# Side-chain swaps in a minibinder for a Roadblock/LAMTOR2 protein

The target is a Roadblock/LAMTOR2 domain-containing protein from Zetaproteobacteria.

Target sequence: MQQNTSIKLDIRLRSILEETCQQYGLRSLLLADHDGLPVCHAGEISHAGMAAIAPELIRVGNHAARLGEYDSITCIALILEDSHLMVLRDVEINGTPYVLALDTTSVPPRIKQVLNTLRDRIAEAMNAYS

Starting binder: MEKELAMEFLREMLFEDGEPNVVIAVLYEKGDNLAIIVRKSEDRFRISRFPAEEGDITSLAKVKPPIDESNAEEVLEKIEKEIDKLLEKRKS

Predicted structure:
Amino acid sequence: MQQNTSIKLDIRLRSILEETCQQYGLRSLLLADHDGLPVCHAGEISHAGMAAIAPELIRVGNHAARLGEYDSITCIALILEDSHLMVLRDVEINGTPYVLALDTTSVPPRIKQVLNTLRDRIAEAMNAYS
Amino acid sequence: MEKELAMEFLREMLFEDGEPNVVIAVLYEKGDNLAIIVRKSEDRFRISRFPAEEGDITSLAKVKPPIDESNAEEVLEKIEKEIDKLLEKRKS
Repeated sequence: MQQNTSIKLDIRLRSILEETCQQYGLRSLLLADHDGLPVCHAGEISHAGMAAIAPELIRVGNHAARLGEYDSITCIALILEDSHLMVLRDVEINGTPYVLALDTTSVPPRIKQVLNTLRDRIAEAMNAYS
Repeated sequence: MEKELAMEFLREMLFEDGEPNVVIAVLYEKGDNLAIIVRKSEDRFRISRFPAEEGDITSLAKVKPPIDESNAEEVLEKIEKEIDKLLEKRKS
């Protein structure tokens, strides 16, 4: 029973991420846990590249934290060669910390709303299957 | 082109109220990183090289607080000028 619920949740989460990629033309999306380990992903690029970068993004955020008072951070972008954009956002879903990461070549319009909507859809799915 | 993408990301994040209050854009160039840190509720932004050189955090002069739609273009222009200055310094 619990395994079947987990499989249904995984399918629903993948669908949400795939729909979001398609709607906004993103290359990929990743939902990761607090340690940066993948929970679910969608898109054209394997999540391995995003997972390999996550520790470095956390390290950059920690360095920035030492420059000031950071209790309220939570969006960081890497602008890479070939106009490649990766965005990480800390999110809390039902009291549990996660990371949303997107990979794209252009800034989506209203990227803040895109990420907020995605968080809310993920939360709804987790509530439905928990 | 990377600079323009960074500026567009910052524009999209600066015009709306609410979280995140702190936004970081890291612009990669060959061998260096520029971390642009904007605190939306304060009257300043910072640009840092990472890894650090020469004590190397560039503080901007004050802007009119707080950062919102009425002054975001002014802040973005200041950020772009500082980025240009730092990139020009490395190319010479």

All structures and binding effects here are predictions from computer models, not measurements.

## Trial 1: D17S

Q: Is D17S a downgrade from the starting design?

A: Yes, a predicted downgrade. The binder's loop residue Asp17 hydrogen-bonds through its backbone to the target's Lys112, and with serine the complex cannot be modelled reliably. Serine has the same backbone, so the loss may lie in removing a negative charge near that lysine. The starting binder remains the working design.

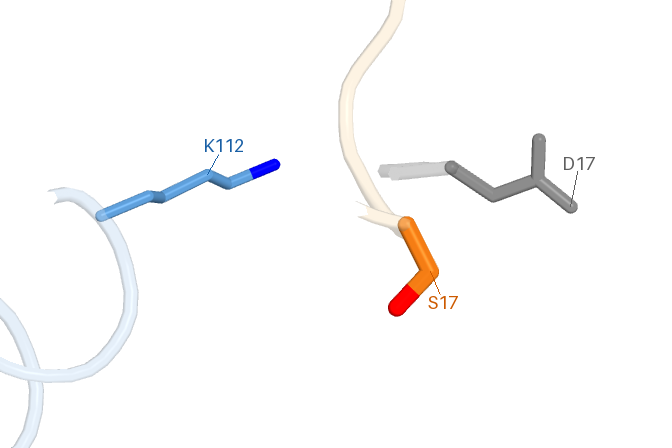
D17S beside the target's Lys112, with the old side chain gray, the new one orange and the target blue. These views use one predicted model apiece and draw its polar contacts as dashes; the discussion ignores those that don't recur across predictions.

## Trial 2: M13Y, V26I and P51V

Q: Do M13Y, V26I and P51V together make a stronger binder, a weaker one, or no change?

A: A stronger binder, as predicted, and the new working design. In the binder's first helix, Met13 lies against the target's Cys75 and Lys112. Tyrosine keeps both, reaches Ile111 and hydrogen-bonds to Thr74, plausibly because it pairs a broad ring with a polar tip. Ile26, in the first strand, only grazes the target where valine made backbone bonds, and position 51 has no lasting contact either way. Tyr13 is the tempting explanation, but it is not tested alone.

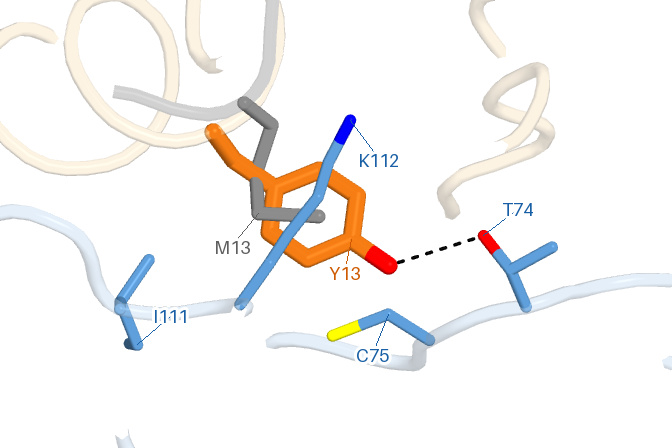
M13Y with the target's Thr74, Cys75, Ile111 and Lys112.

## Trial 3: L5P

Q: Will the target be bound less tightly after L5P?

A: Yes, less tightly in the model. The binder's Leu5 rests on the target's Ser83, His84 and Leu85, whereas proline only skims that area. Proline also lacks the amide hydrogen a helix uses, so it may disturb the first helix. Leucine stays.

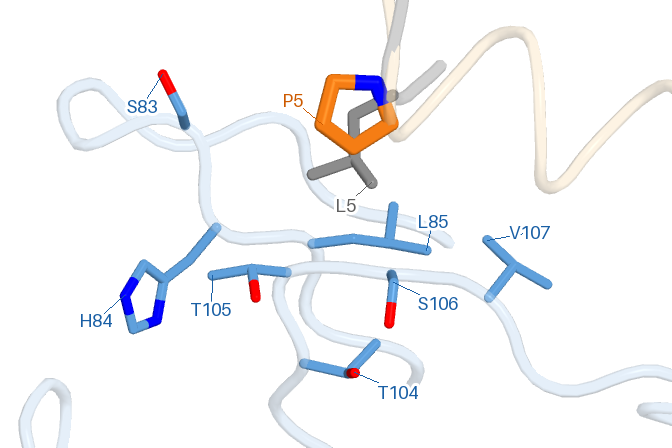
L5P near the target's Ser83, His84 and Leu85.

## Trial 4: K30A and R46A

Q: Should K30A and R46A go forward into affinity maturation?

A: No; they are predicted to undermine binding. The binder's loop residue Lys30 loses a faint contact with the target's Glu81, while position 46, in the third strand, brushes the target's Tyr70 before and after. These marginal contacts do not explain the result.

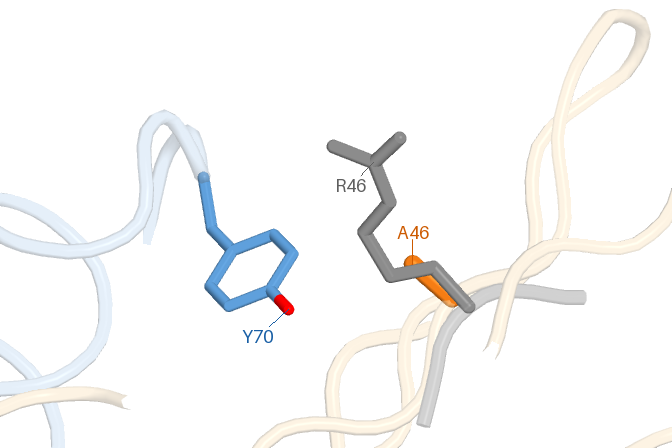
R46A beside the target's Tyr70.

## Trial 5: L5A and F9L

Q: Could you tell me whether L5A with F9L improves affinity?

A: No, predicted affinity drops sharply. The binder's Phe9, a helical turn from Leu5, covers a hydrophobic patch formed by the target's Ala77, Leu85, Val87 and Ile111. With both side chains shrunk, no trustworthy binding arrangement emerges, suggesting that the helix needs nonpolar bulk on this face.

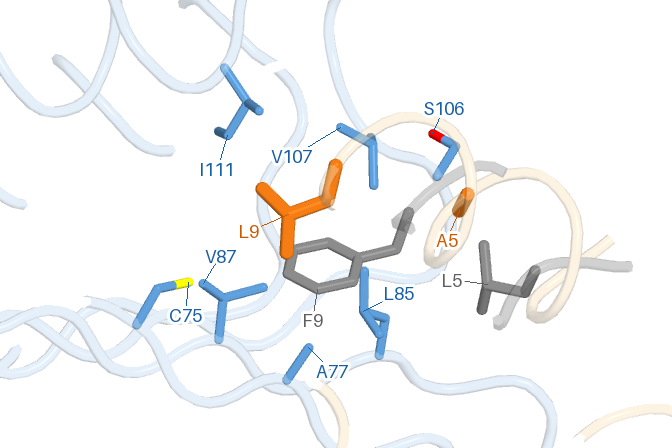
L5A and F9L near the target's Ala77, Leu85, Val87 and Ile111.

## Trial 6: E12D and V23Y

Q: Is the binder improved by E12D and V23Y?

A: It appears not; modelled binding worsens. From the first helix, the binder's Glu12 leans on the target's Val107 and hydrogen-bonds to the backbone of Arg110. Aspartate, one carbon shorter, loses that bond and hardly meets the loop. Position 23, in the first strand, stays peripheral as tyrosine. Lost reach is a plausible cause, though either swap could contribute.

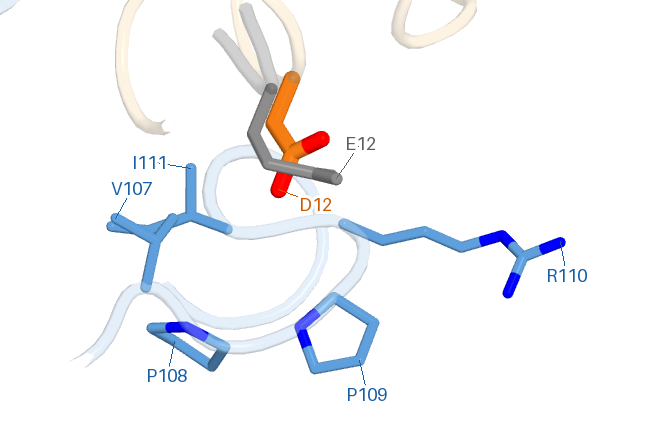
E12D beside the target's loop from Val107 to Arg110.

## Trial 7: E8W and F9V

Q: Should E8W with F9V count as a downgrade from the working design?

A: Yes, a large predicted downgrade. The binder's Glu8 lies against the target's Val107 and hydrogen-bonds to its backbone, while Phe9 covers the hydrophobic patch. The variant has no dependable placement on the target. Tryptophan may crowd the loop, and valine, small and ill-suited to helices, may leave the patch underfilled.

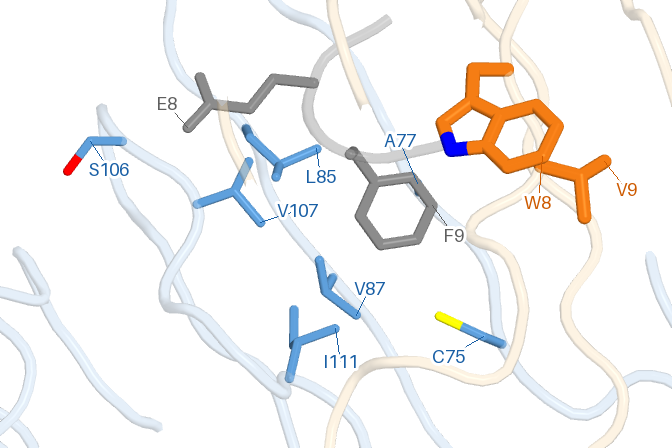
E8W and F9V, laid onto the earlier design's pose, near the target's Leu85, Val87, Val107 and Ile111.

## Trial 8: N21E and A25I

Q: Where do N21E and A25I belong: stronger, weaker or unchanged?

A: Much stronger, by prediction, and this becomes the working design. In the binder's first strand, Asn21 only brushes the target's Thr74. Glutamate hydrogen-bonds to it and forms salt bridges with Arg89 and Lys112. The binder's Tyr13 switches its hydrogen bond from Thr74 to Arg89, and its Val22 gains backbone pairing with Cys75, although its Glu16 loses hydrogen bonds. Position 25 stays marginal. Charge pairing probably drives the gain, but a contribution from Ile25 cannot be excluded.

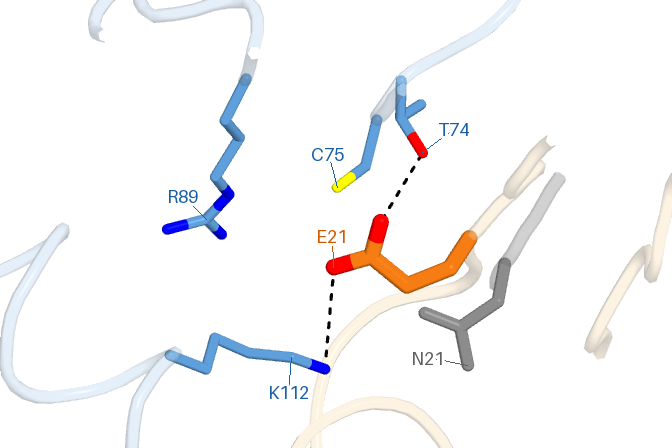
N21E with the target's Thr74, Arg89 and Lys112.

## Trial 9: L60Y

Q: Does L60Y loosen the hold on the target?

A: Yes, the computed hold is looser. The binder's loop residue Leu60 nestles against Ala64 and Leu67 on a target helix. Tyrosine keeps only a glancing contact with Leu67, perhaps because its rigid ring fits that surface poorly. Leucine stays.

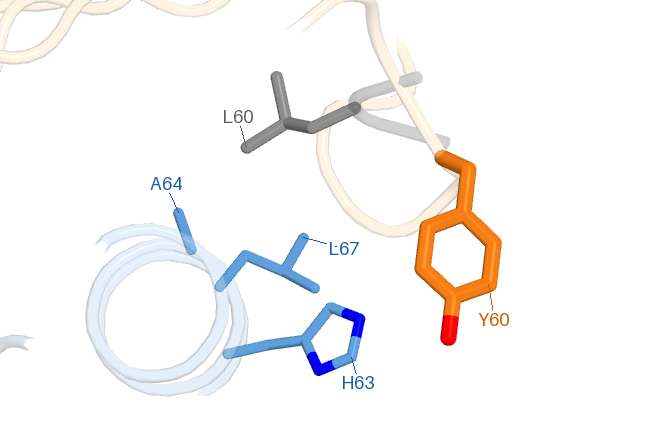
L60Y beside the target's Ala64 and Leu67.

## Trial 10: I24L

Q: Does I24L deserve a place in affinity maturation?

A: Yes; it is predicted to boost binding and joins the working design. Both residues pair the binder's first strand with the backbone of the target's Cys75 and Ala77, and both touch Ile73 and Ile76. Leucine gives up Gly61, but the binder's Ile37, Phe50 and Thr58 gain contacts with the target's Ile73, Ala64 and Val60, respectively. Moving the side chain's branch outward may let neighboring surfaces settle together.

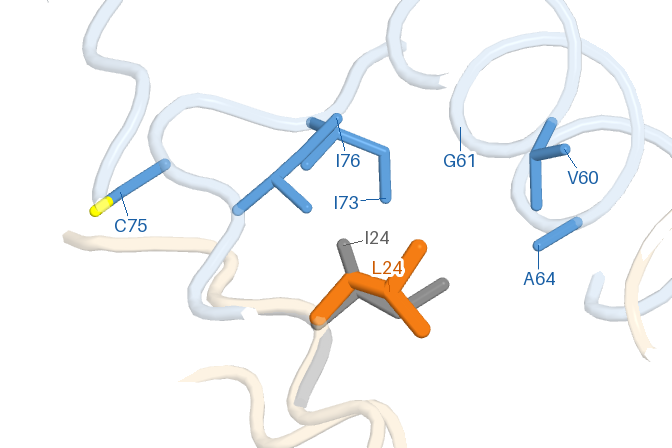
I24L among the target's Gly61, Ile73, Cys75 and Ile76.

## Trial 11: E2Q

Q: Would you say that E2Q raises affinity?

A: No, predicted affinity is about steady. Early in the binder's first helix, Glu2 touches the target's Ile79 and Glu81. Glutamine adds hydrogen bonds to the backbone of Ile79 and Leu80, but the binder's Ala6, Phe50 and Thr58 lose contacts. The changes may cancel, and the swap is not kept.

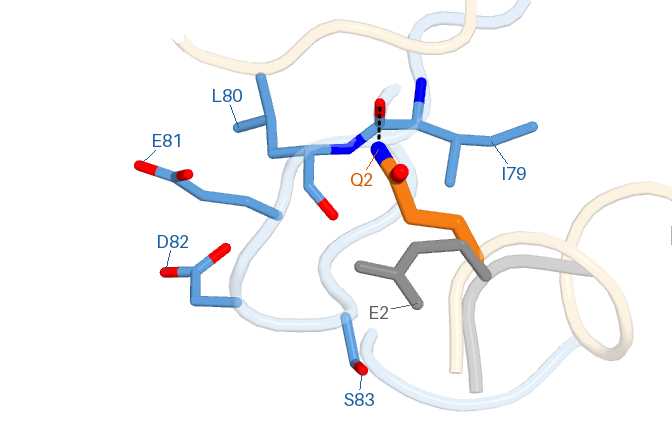
E2Q near the target's Ile79, Leu80 and Glu81.

## Trial 12: Y28I

Q: Does Y28I make this a better binder?

A: It appears not; the prediction hardly moves. Position 28, in the binder's first strand, keeps its backbone pairing with the target's Ile79 while its side chain trades Leu80 for Leu78. One hydrophobic contact seems to replace another, and tyrosine stays.

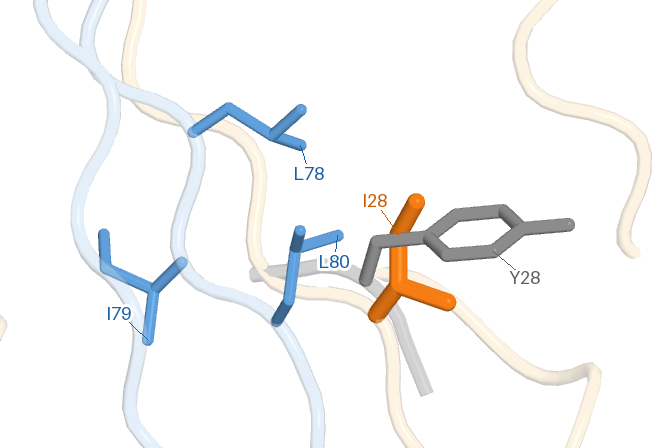
Y28I beside the target's Leu78, Ile79 and Leu80.

## Trial 13: M1S, V22T and N33V

Q: Are M1S, V22T and N33V a step down from the working design?

A: No, essentially a lateral move in the model. Threonine resembles valine in shape, and at binder position 22 it preserves contacts with the target's Tyr70, Ser72 and Ile73 and backbone pairing with Thr74 and Cys75. The binder's first residue still only grazes the target's Ser83, and position 33, in the second strand, stays out of the interface. None is carried forward.

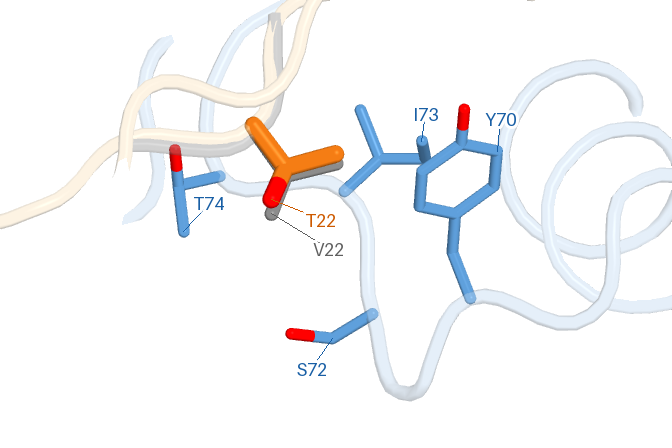
V22T with the target's Tyr70, Ser72, Ile73 and Thr74.

## Trial 14: E12K and L24F

Q: Which bin suits E12K with L24F: stronger, weaker or unchanged?

A: Far weaker, as computed. Lysine at binder position 12 trades the hydrogen bond to the target's Arg110 for one to Val107's backbone, and puts positive charge near that arginine. Phe24 touches more than leucine does, adding the target's Val60, Gly61 and Ala64. Yet the binder's Tyr13 loses Arg89 and its Phe50 loses Gly68. Charge repulsion or an oversized ring could be responsible; touching more residues need not mean fitting better.

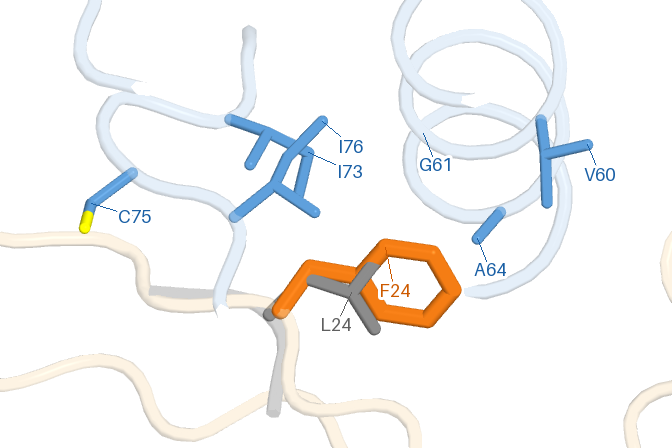
L24F among the target's Val60, Gly61, Ala64, Ile73 and Ile76.

## Trial 15: F9L and F50L

Q: Is the target held less tightly after F9L and F50L?

A: Yes, less tightly, by prediction. The binder's Leu9 retains only the target's Ile111, giving up Ala77, Leu85 and Val87. In the third strand, Phe50 spans the target's Ala64, Leu67 and Gly68, but leucine reaches only Ala64. Both sites seem to suit a broad ring, though their shares of the loss are unknown.

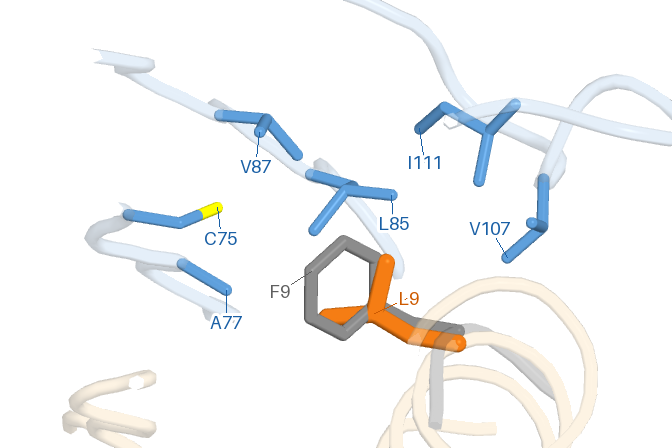
F9L near the target's Ala77, Leu85, Val87 and Ile111.

## Trial 16: Y28E and S48A

Q: Should Y28E and S48A advance to affinity maturation?

A: No; they are expected to undermine binding severely. The binder's Glu28 keeps the backbone pairing but sets a charge against the target's Leu78, where isoleucine was tolerated. Ala48, in the third strand, loses serine's contact and hydrogen bond with the target's Tyr70. The salt bridge from the binder's Glu21 to Arg89 also disappears. Either swap could be at fault.

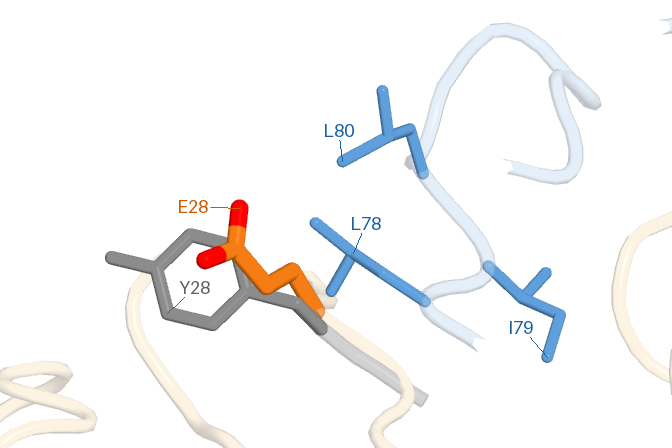
Y28E beside the target's Leu78, Ile79 and Leu80.

## What this target wants

The best design comes from trial 10 and carries M13Y, N21E, I24L, A25I, V26I and P51V. It is predicted to bind far better than the start, with a confidently modelled interface.

Final binder: MEKELAMEFLREYLFEDGEPEVVLIILYEKGDNLAIIVRKSEDRFRISRFVAEEGDITSLAKVKPPIDESNAEEVLEKIEKEIDKLLEKRKS

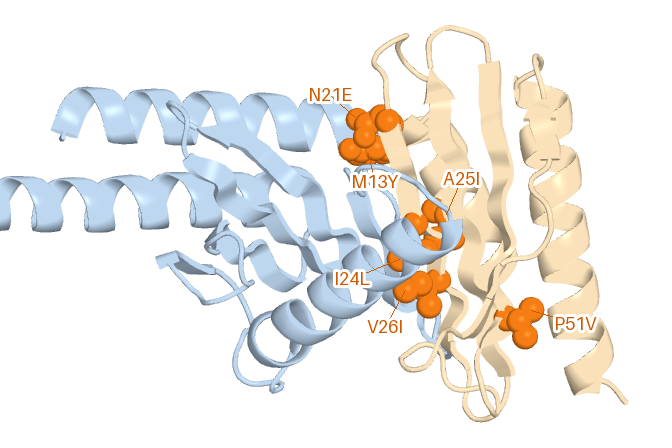
The final complex, with the target pale blue, the binder pale orange and the changed side chains as orange spheres.

The predictions favor a binder strand, residues 22 to 28, paired with the target's backbone from Thr74 to Ile79. It does best with leucine at 24 and accepts tyrosine or isoleucine at 28. Alongside it, the binder's Leu5 and Phe9 supply nonpolar bulk around the target's Leu85, while its Phe50 and Leu60 cover the target helix around Ala64.

Around the target's Arg89 and Lys112, the models favor the binder's acidic Asp17 and Glu21 with aromatic Tyr13. They also favor keeping the binder's Glu8 and Glu12 against the target loop from Val107 to Arg110, and its Ser48 against Tyr70.

They disfavor serine at binder position 17, proline at 5 and tyrosine at 60. On the less certain evidence of combined swaps, they also argue against shrinking Phe9 or Phe50, shortening Glu12 or reversing its charge, and placing a ring at 24 or an acid at 28.